# A four-stranded minibinder on a VOC family protein

The binder covers a largely hydrophobic surface of a VOC family protein from Actinomycetes, formed by a short helix, several strands and the loops around them. A 63-residue minibinder lays four strands across this surface. Every structure and binding outcome described here comes from computational prediction, not from experiment.

Target sequence: MRLSHVVLNAPDIDATRVWYETHLGFALSDTLAHPRMGQVMHFMRCNPQHHSMAIARGPHASLHHISFELRGLDEYMYGTGRLLRAGVRMIWGPGRHLAGDNTFSYFMDPHGNTVEYTTELEELDEDAWHPHVYDFSQPEVTDQWGTANPMNELVAKESFNDVDRGVFVAPPV

Starting binder: MRRGIDLDGELSLELTKNGSTLTISARRDDDDDDDRATITIRFTTPDGTTYTEEDEIPLRRRS

Here is the predicted structure of the unmutated complex.
Amino acid sequence: MRLSHVVLNAPDIDATRVWYETHLGFALSDTLAHPRMGQVMHFMRCNPQHHSMAIARGPHASLHHISFELRGLDEYMYGTGRLLRAGVRMIWGPGRHLAGDNTFSYFMDPHGNTVEYTTELEELDEDAWHPHVYDFSQPEVTDQWGTANPMNELVAKESFNDVDRGVFVAPPV
Amino acid sequence: MRRGIDLDGELSLELTKNGSTLTISARRDDDDDDDRATITIRFTTPDGTTYTEEDEIPLRRRS
């Protein structure tokens, strides 16, 4: 199991995206947009995997979640099952995102951070890749399998949108 | 193809949540000439367990 990607909340995801592009060399892979809210997430990469980072619109700069890669679907499902049998709360999953085409199972860790188990994150042909804009209001965009329970607003607020209490050393994300 | 970044030394940002720390940084590679940098994404849990991913990216050459 290794670190796959990280997702950050930011109030201005376009400004944050440009900052990471300019100063850290990240590239845009895909964007999620909502018909009423506009753009809500940018997926970004610093290697050929679909994303090393994503920037989600949120009320405050904070950590959205941390994602760990498992070795294939069997280990992903066994890992998900082990946490469930141990009584770890699943926040959302198991399912498969359209952007990046990776599996997801979201859990709350003992420290209150949201953790994802994932596998099969898409590897891009960077020379041929063009970013898409996906409609976040469509259920198949968030979960191609349709196996995950719908994530409600209260769970999302408690799990992904908590305010960080730390001090930023550089510009907020 | 991705353009290189302009980096004079190193850049780092840090986010702390629930006693865990996320660090995202860039640093010039000592072992190459001045045309590459290493991006490091590091996550450390409150018990000190650390997860690290590193990638190399091109630097923008100075005129």

Each round makes substitutions in the template, the best design so far, and is judged against it. All substitutions are in the binder.

## Round 1: R2K and I41L

R2K with I41L underperforms in silico, and the template stays. Binder I41, on the third strand, rests against target L3 and V6, while loop residue R2 has no lasting partner. The variant cannot be placed reliably on the target, so neither substitution can be singled out.

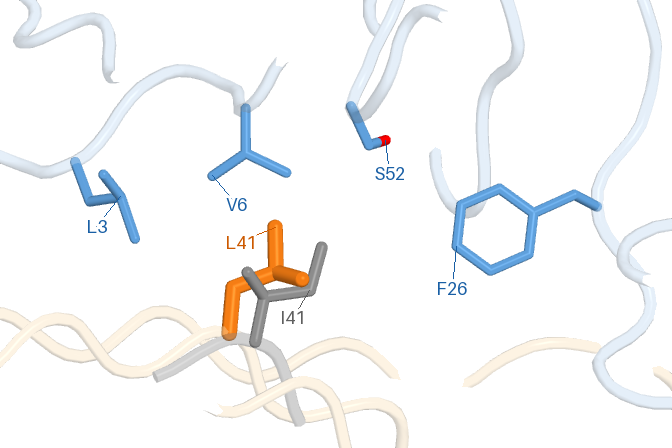
I41L beside target L3, V6, F26 and S52, with the old side chain gray, the new one orange and target residues blue. In every panel, a dashed line is a polar contact in that particular model; only those that persist from model to model count as bonds in the text.

## Round 2: F43Y and Y51W

The pair F43Y and Y51W is computed to be strongly favorable and enters the template. On the third strand, Y43 keeps the contact phenylalanine makes with target I66. On the fourth, W51 retains target F68 and also reaches target M1. The larger indole plausibly covers more nonpolar surface, though the tyrosine may share the credit.

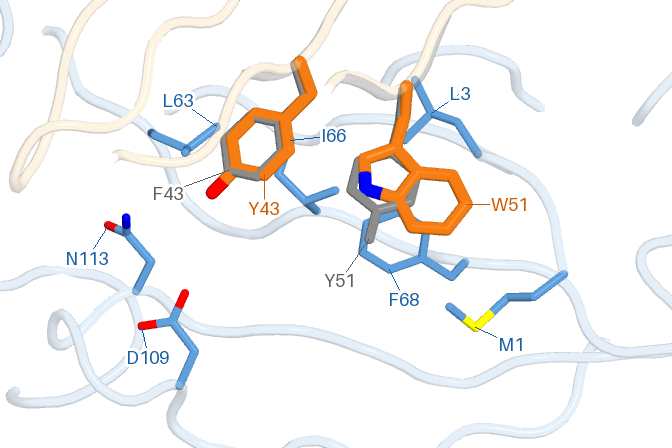
F43Y and Y51W with target M1, L3, I66 and F68.

## Round 3: L15Q and Y43M

Together, L15Q and Y43M underperform by a wide margin in silico and are discarded. Binder L15, on the first strand, lies against target S62, L63, G166 and F168, and Y43 against target I66. The variant's placement is uncertain. A polar amide in a greasy site and the loss of an aromatic ring are both plausible costs.

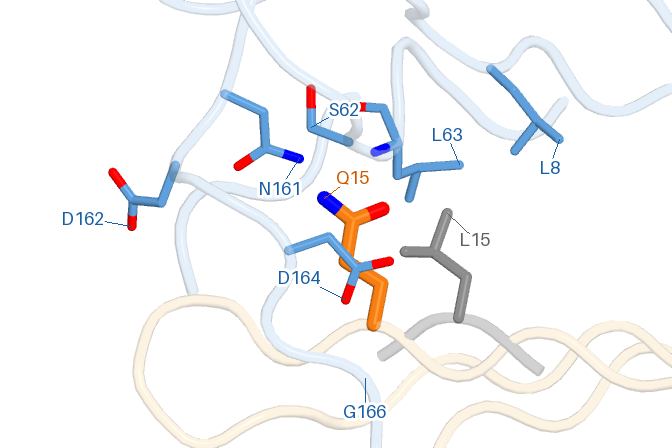
L15Q near target S62, L63, D164 and G166.

## Round 4: M1R and E14K

M1R and E14K are computed to be about neutral, leaving the template unchanged. The new N-terminal arginine only grazes target R45 and E126. On the first strand, K14 lacks the backbone hydrogen bond that E14 makes with target V169, and binder L13 loses target A170. These contacts appear dispensable.

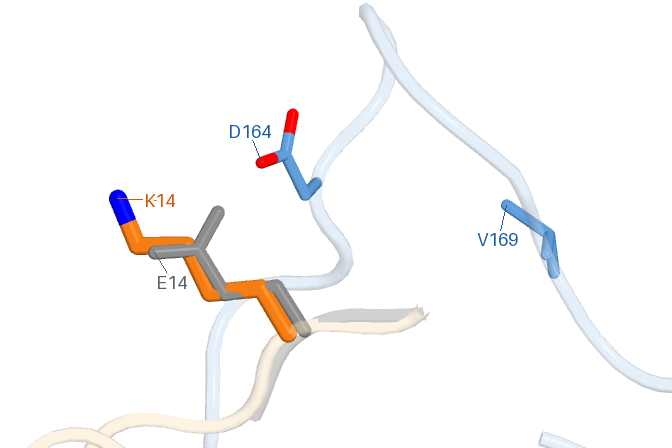
E14K beside target D164 and V169.

## Round 5: L15H and S20P

Combining L15H with S20P is computed to be strongly unfavorable, and both are dropped. H15 abandons the leucine's site for target L8 and D164, hydrogen bonding to the latter. On the second strand, P20 touches target H111 but cannot supply serine's hydrogen bond to target N113. Binder K17 also loses its bond to the target L63 backbone. The new contacts seem poor compensation.

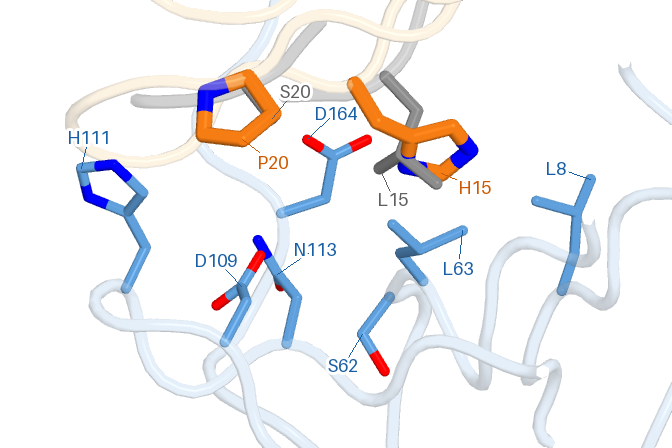
L15H and S20P among target L8, L63, H111, N113 and D164.

## Round 6: L13T and E53I

With L13T and E53I, the design outperforms the template in silico and replaces it. On the first strand, T13 stays against target W19 and trades packing on target Y20 for a hydrogen bond to it. On the fourth, I53 gives up a salt bridge with target R2 but keeps target L3, a natural partner for an aliphatic side chain.

Elsewhere, binder I24 and I41 gain target F26, and binder R2 pairs with target E126. The benefit may therefore lie partly in how the whole sheet settles.

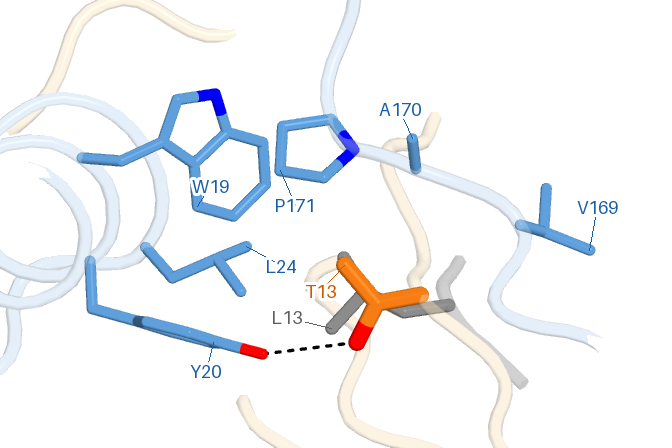
L13T with target W19, Y20 and A170.

## Round 7: L15M and L22V

L15M with L22V performs on a par with the template in silico and is not kept. M15 holds target S62 and L63 while exchanging target F168 for A61. On the second strand, V22 retains target V6 and adds L63. Unlike glutamine or histidine, methionine preserves the nonpolar character of position 15, which may explain the tolerance.

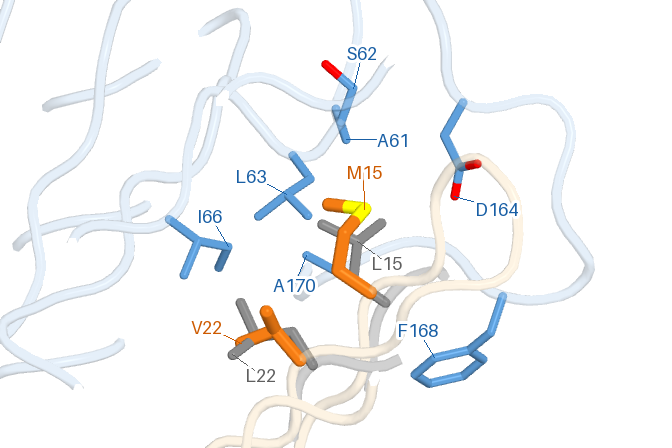
L15M and L22V near target A61, S62, L63 and F168.

## Round 8: G4P, P46A and E56L

The combination of G4P, P46A and E56L is computed to be favorable and becomes the template. Loop residue A46 meets target H111 just as proline does. P4, also in a loop, has no steady partner, and L56 on the fourth strand only brushes target C46. The contacts do not account for the gain.

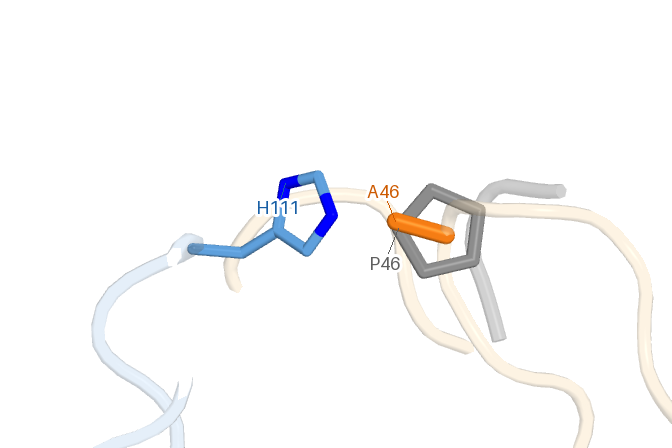
P46A beside target H111.

## Round 9: R2Y and D55Q

R2Y plus D55Q underperforms in silico, so the template stands. Binder R2 now lies along target C46 and N47, bonding to the C46 backbone and forming a salt bridge with target E126. Y2 adds target R45 and a backbone bond to N47 but forfeits the charge pair, a possible reason for the decline. On the fourth strand, Q55 keeps target N47 and adds C46.

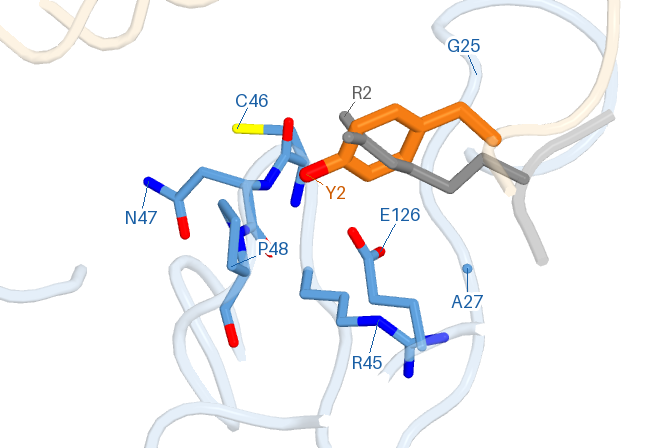
R2Y with target R45, C46, N47 and E126.

## Round 10: T16R and R36T

T16R and R36T make little computed difference and are set aside. On the first strand, T16 skims target G166 and V167, and arginine is similarly marginal beside target D164 and V167. Position 36, on the third strand, engages the target in neither form.

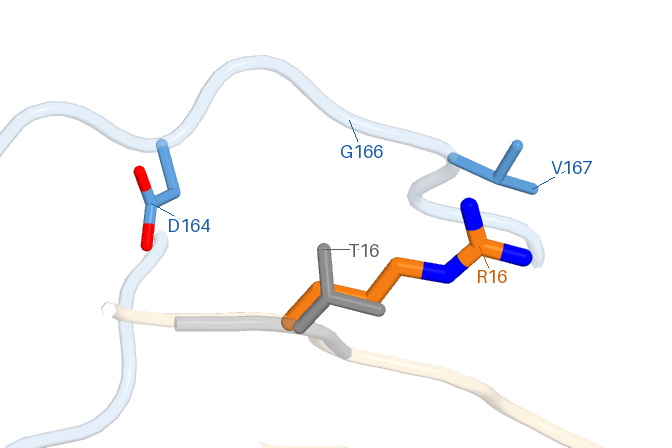
T16R near target D164, G166 and V167.

## Round 11: T16R and T45D

Pairing T16R with T45D is also computed to be neutral, and the template remains. R16 here rests on target V167, while third-strand position 45 has no stable partner before or after. Binder N18 gains a bond to the target G112 backbone, without evident benefit.

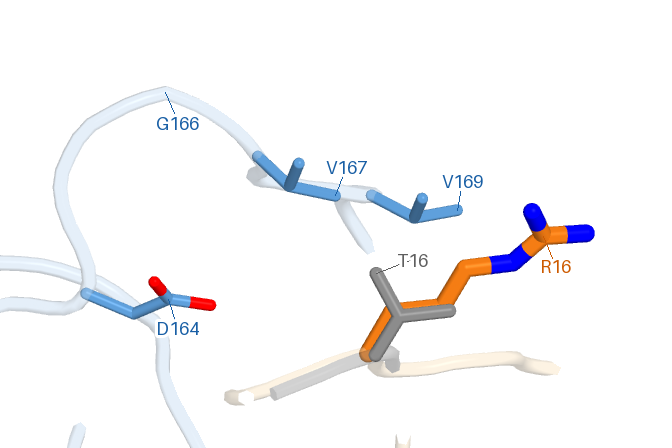
T16R with target D164, G166, V167 and V169.

## Round 12: T13V, E14L and I39T

The set T13V, E14L and I39T is computed to be unfavorable and is not adopted. Binder T13, by now against target W19 and A170, becomes a valine against W19 and Y20, and L14 settles on target V167. On the third strand, T39 keeps target F26 and C46 but replaces isoleucine's packing on target L24 with a bond to its backbone. Weakening this hydrophobic cluster may be the cost, although no substitution is isolated.

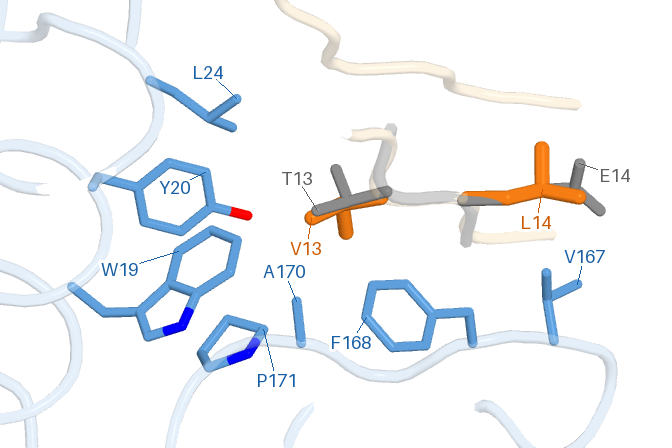
T13V and E14L near target W19, Y20, V167 and A170.

## Round 13: T16R, T23V and T50V

T16R, T23V and T50V roughly match the template in silico and are not retained. R16 again only skirts target D164 and V167. Positions 23 and 50, on the second and fourth strands, stay clear of the target, so removing their hydroxyls has little to alter at the interface.

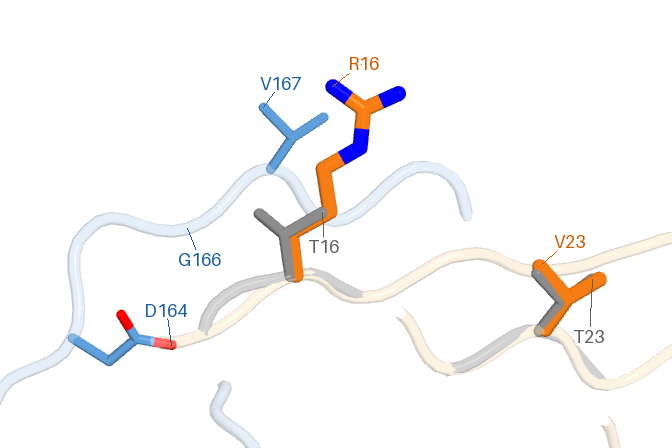
T16R beside target D164, G166 and V167, from the variant that includes T23V.

## Round 14: T16R, D29N and R60V

For T16R with D29N and R60V, the computed outcome is essentially unchanged, as is the template. R16 lightly touches target D164 and G166. Loop positions 29 and 60 each lose a charge, but neither has a persistent target contact in either form.

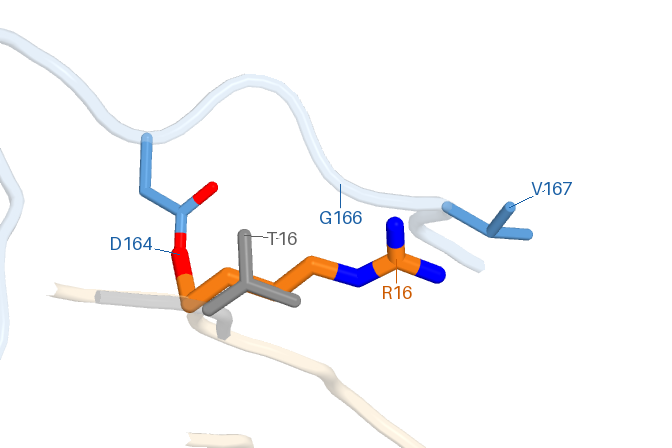
T16R alongside target D164, G166 and V167.

## Round 15: K17N and I41A

K17N with I41A underperforms markedly in silico and is rejected. At the end of the first strand, N17 trades lysine's bond to the target L63 backbone for bonds to target N113, N161 and D162. Binder I41 sits against target V6, F26 and S52, whereas A41 scarcely reaches target L3. The added polar bonds probably cannot offset a gap in the hydrophobic center, though either substitution could be responsible.

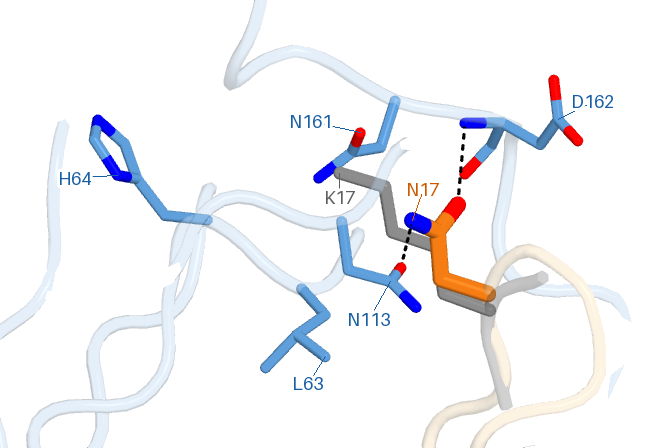
K17N among target L63, N113, N161 and D162.

## Round 16: T16R, R36T and R61P

T16R, R36T and R61P are computed to be neutral overall and are left out. R16 hovers near target D164, G166 and V167, while position 36 and loop position 61 make no lasting contact. Binder D55 gains a hydrogen bond to target N47, to no apparent advantage.

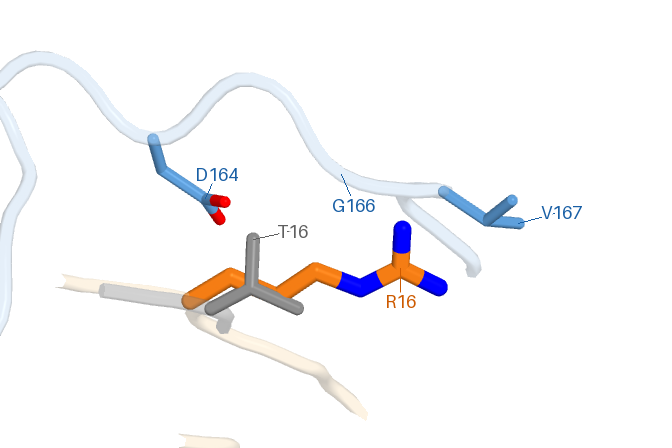
T16R next to target D164, G166 and V167.

## What the target asks of a binder

The best design is the template from round 8, carrying G4P, L13T, F43Y, P46A, Y51W, E53I and E56L. It far outperforms the starting binder in silico, and its interface is predicted with confidence.

Final binder: MRRPIDLDGELSTELTKNGSTLTISARRDDDDDDDRATITIRYTTADGTTWTIEDLIPLRRRS

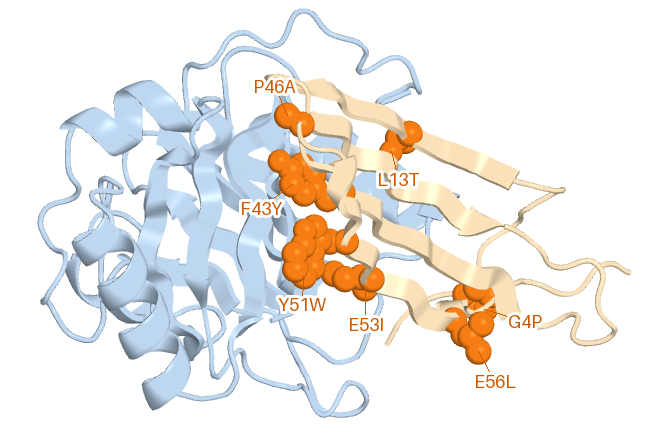
The final complex, with the target pale blue, the binder pale orange and side chains that differ from the start as orange spheres.

The predictions favor a continuous nonpolar face. Binder L11 and the smaller T13 meet the target helix at W19, while L22, I24, I39 and I41 cover target V6, Y20, L24 and F26. Position 15 suits leucine or methionine against target S62 and L63. Aromatic Y43 and W51 cover target I66 and F68, with aliphatic I53 on target L3.

Polar anchors border this face: binder K17 to the target L63 backbone, N18 and S20 to target N113, and R2 to target E126. Binder positions 16, 23, 29, 36, 45, 50, 60 and 61 appear tolerant of the changes tried.

Since substitutions come in groups, the cautions are inferences. The predictions argue against polar residues at binder 15 or 39, proline at 20, and replacing R2, K17, I41 or the aromatic ring at 43. Above all, they disfavor designs that give up hydrophobic packing, even when new hydrogen bonds form in its place.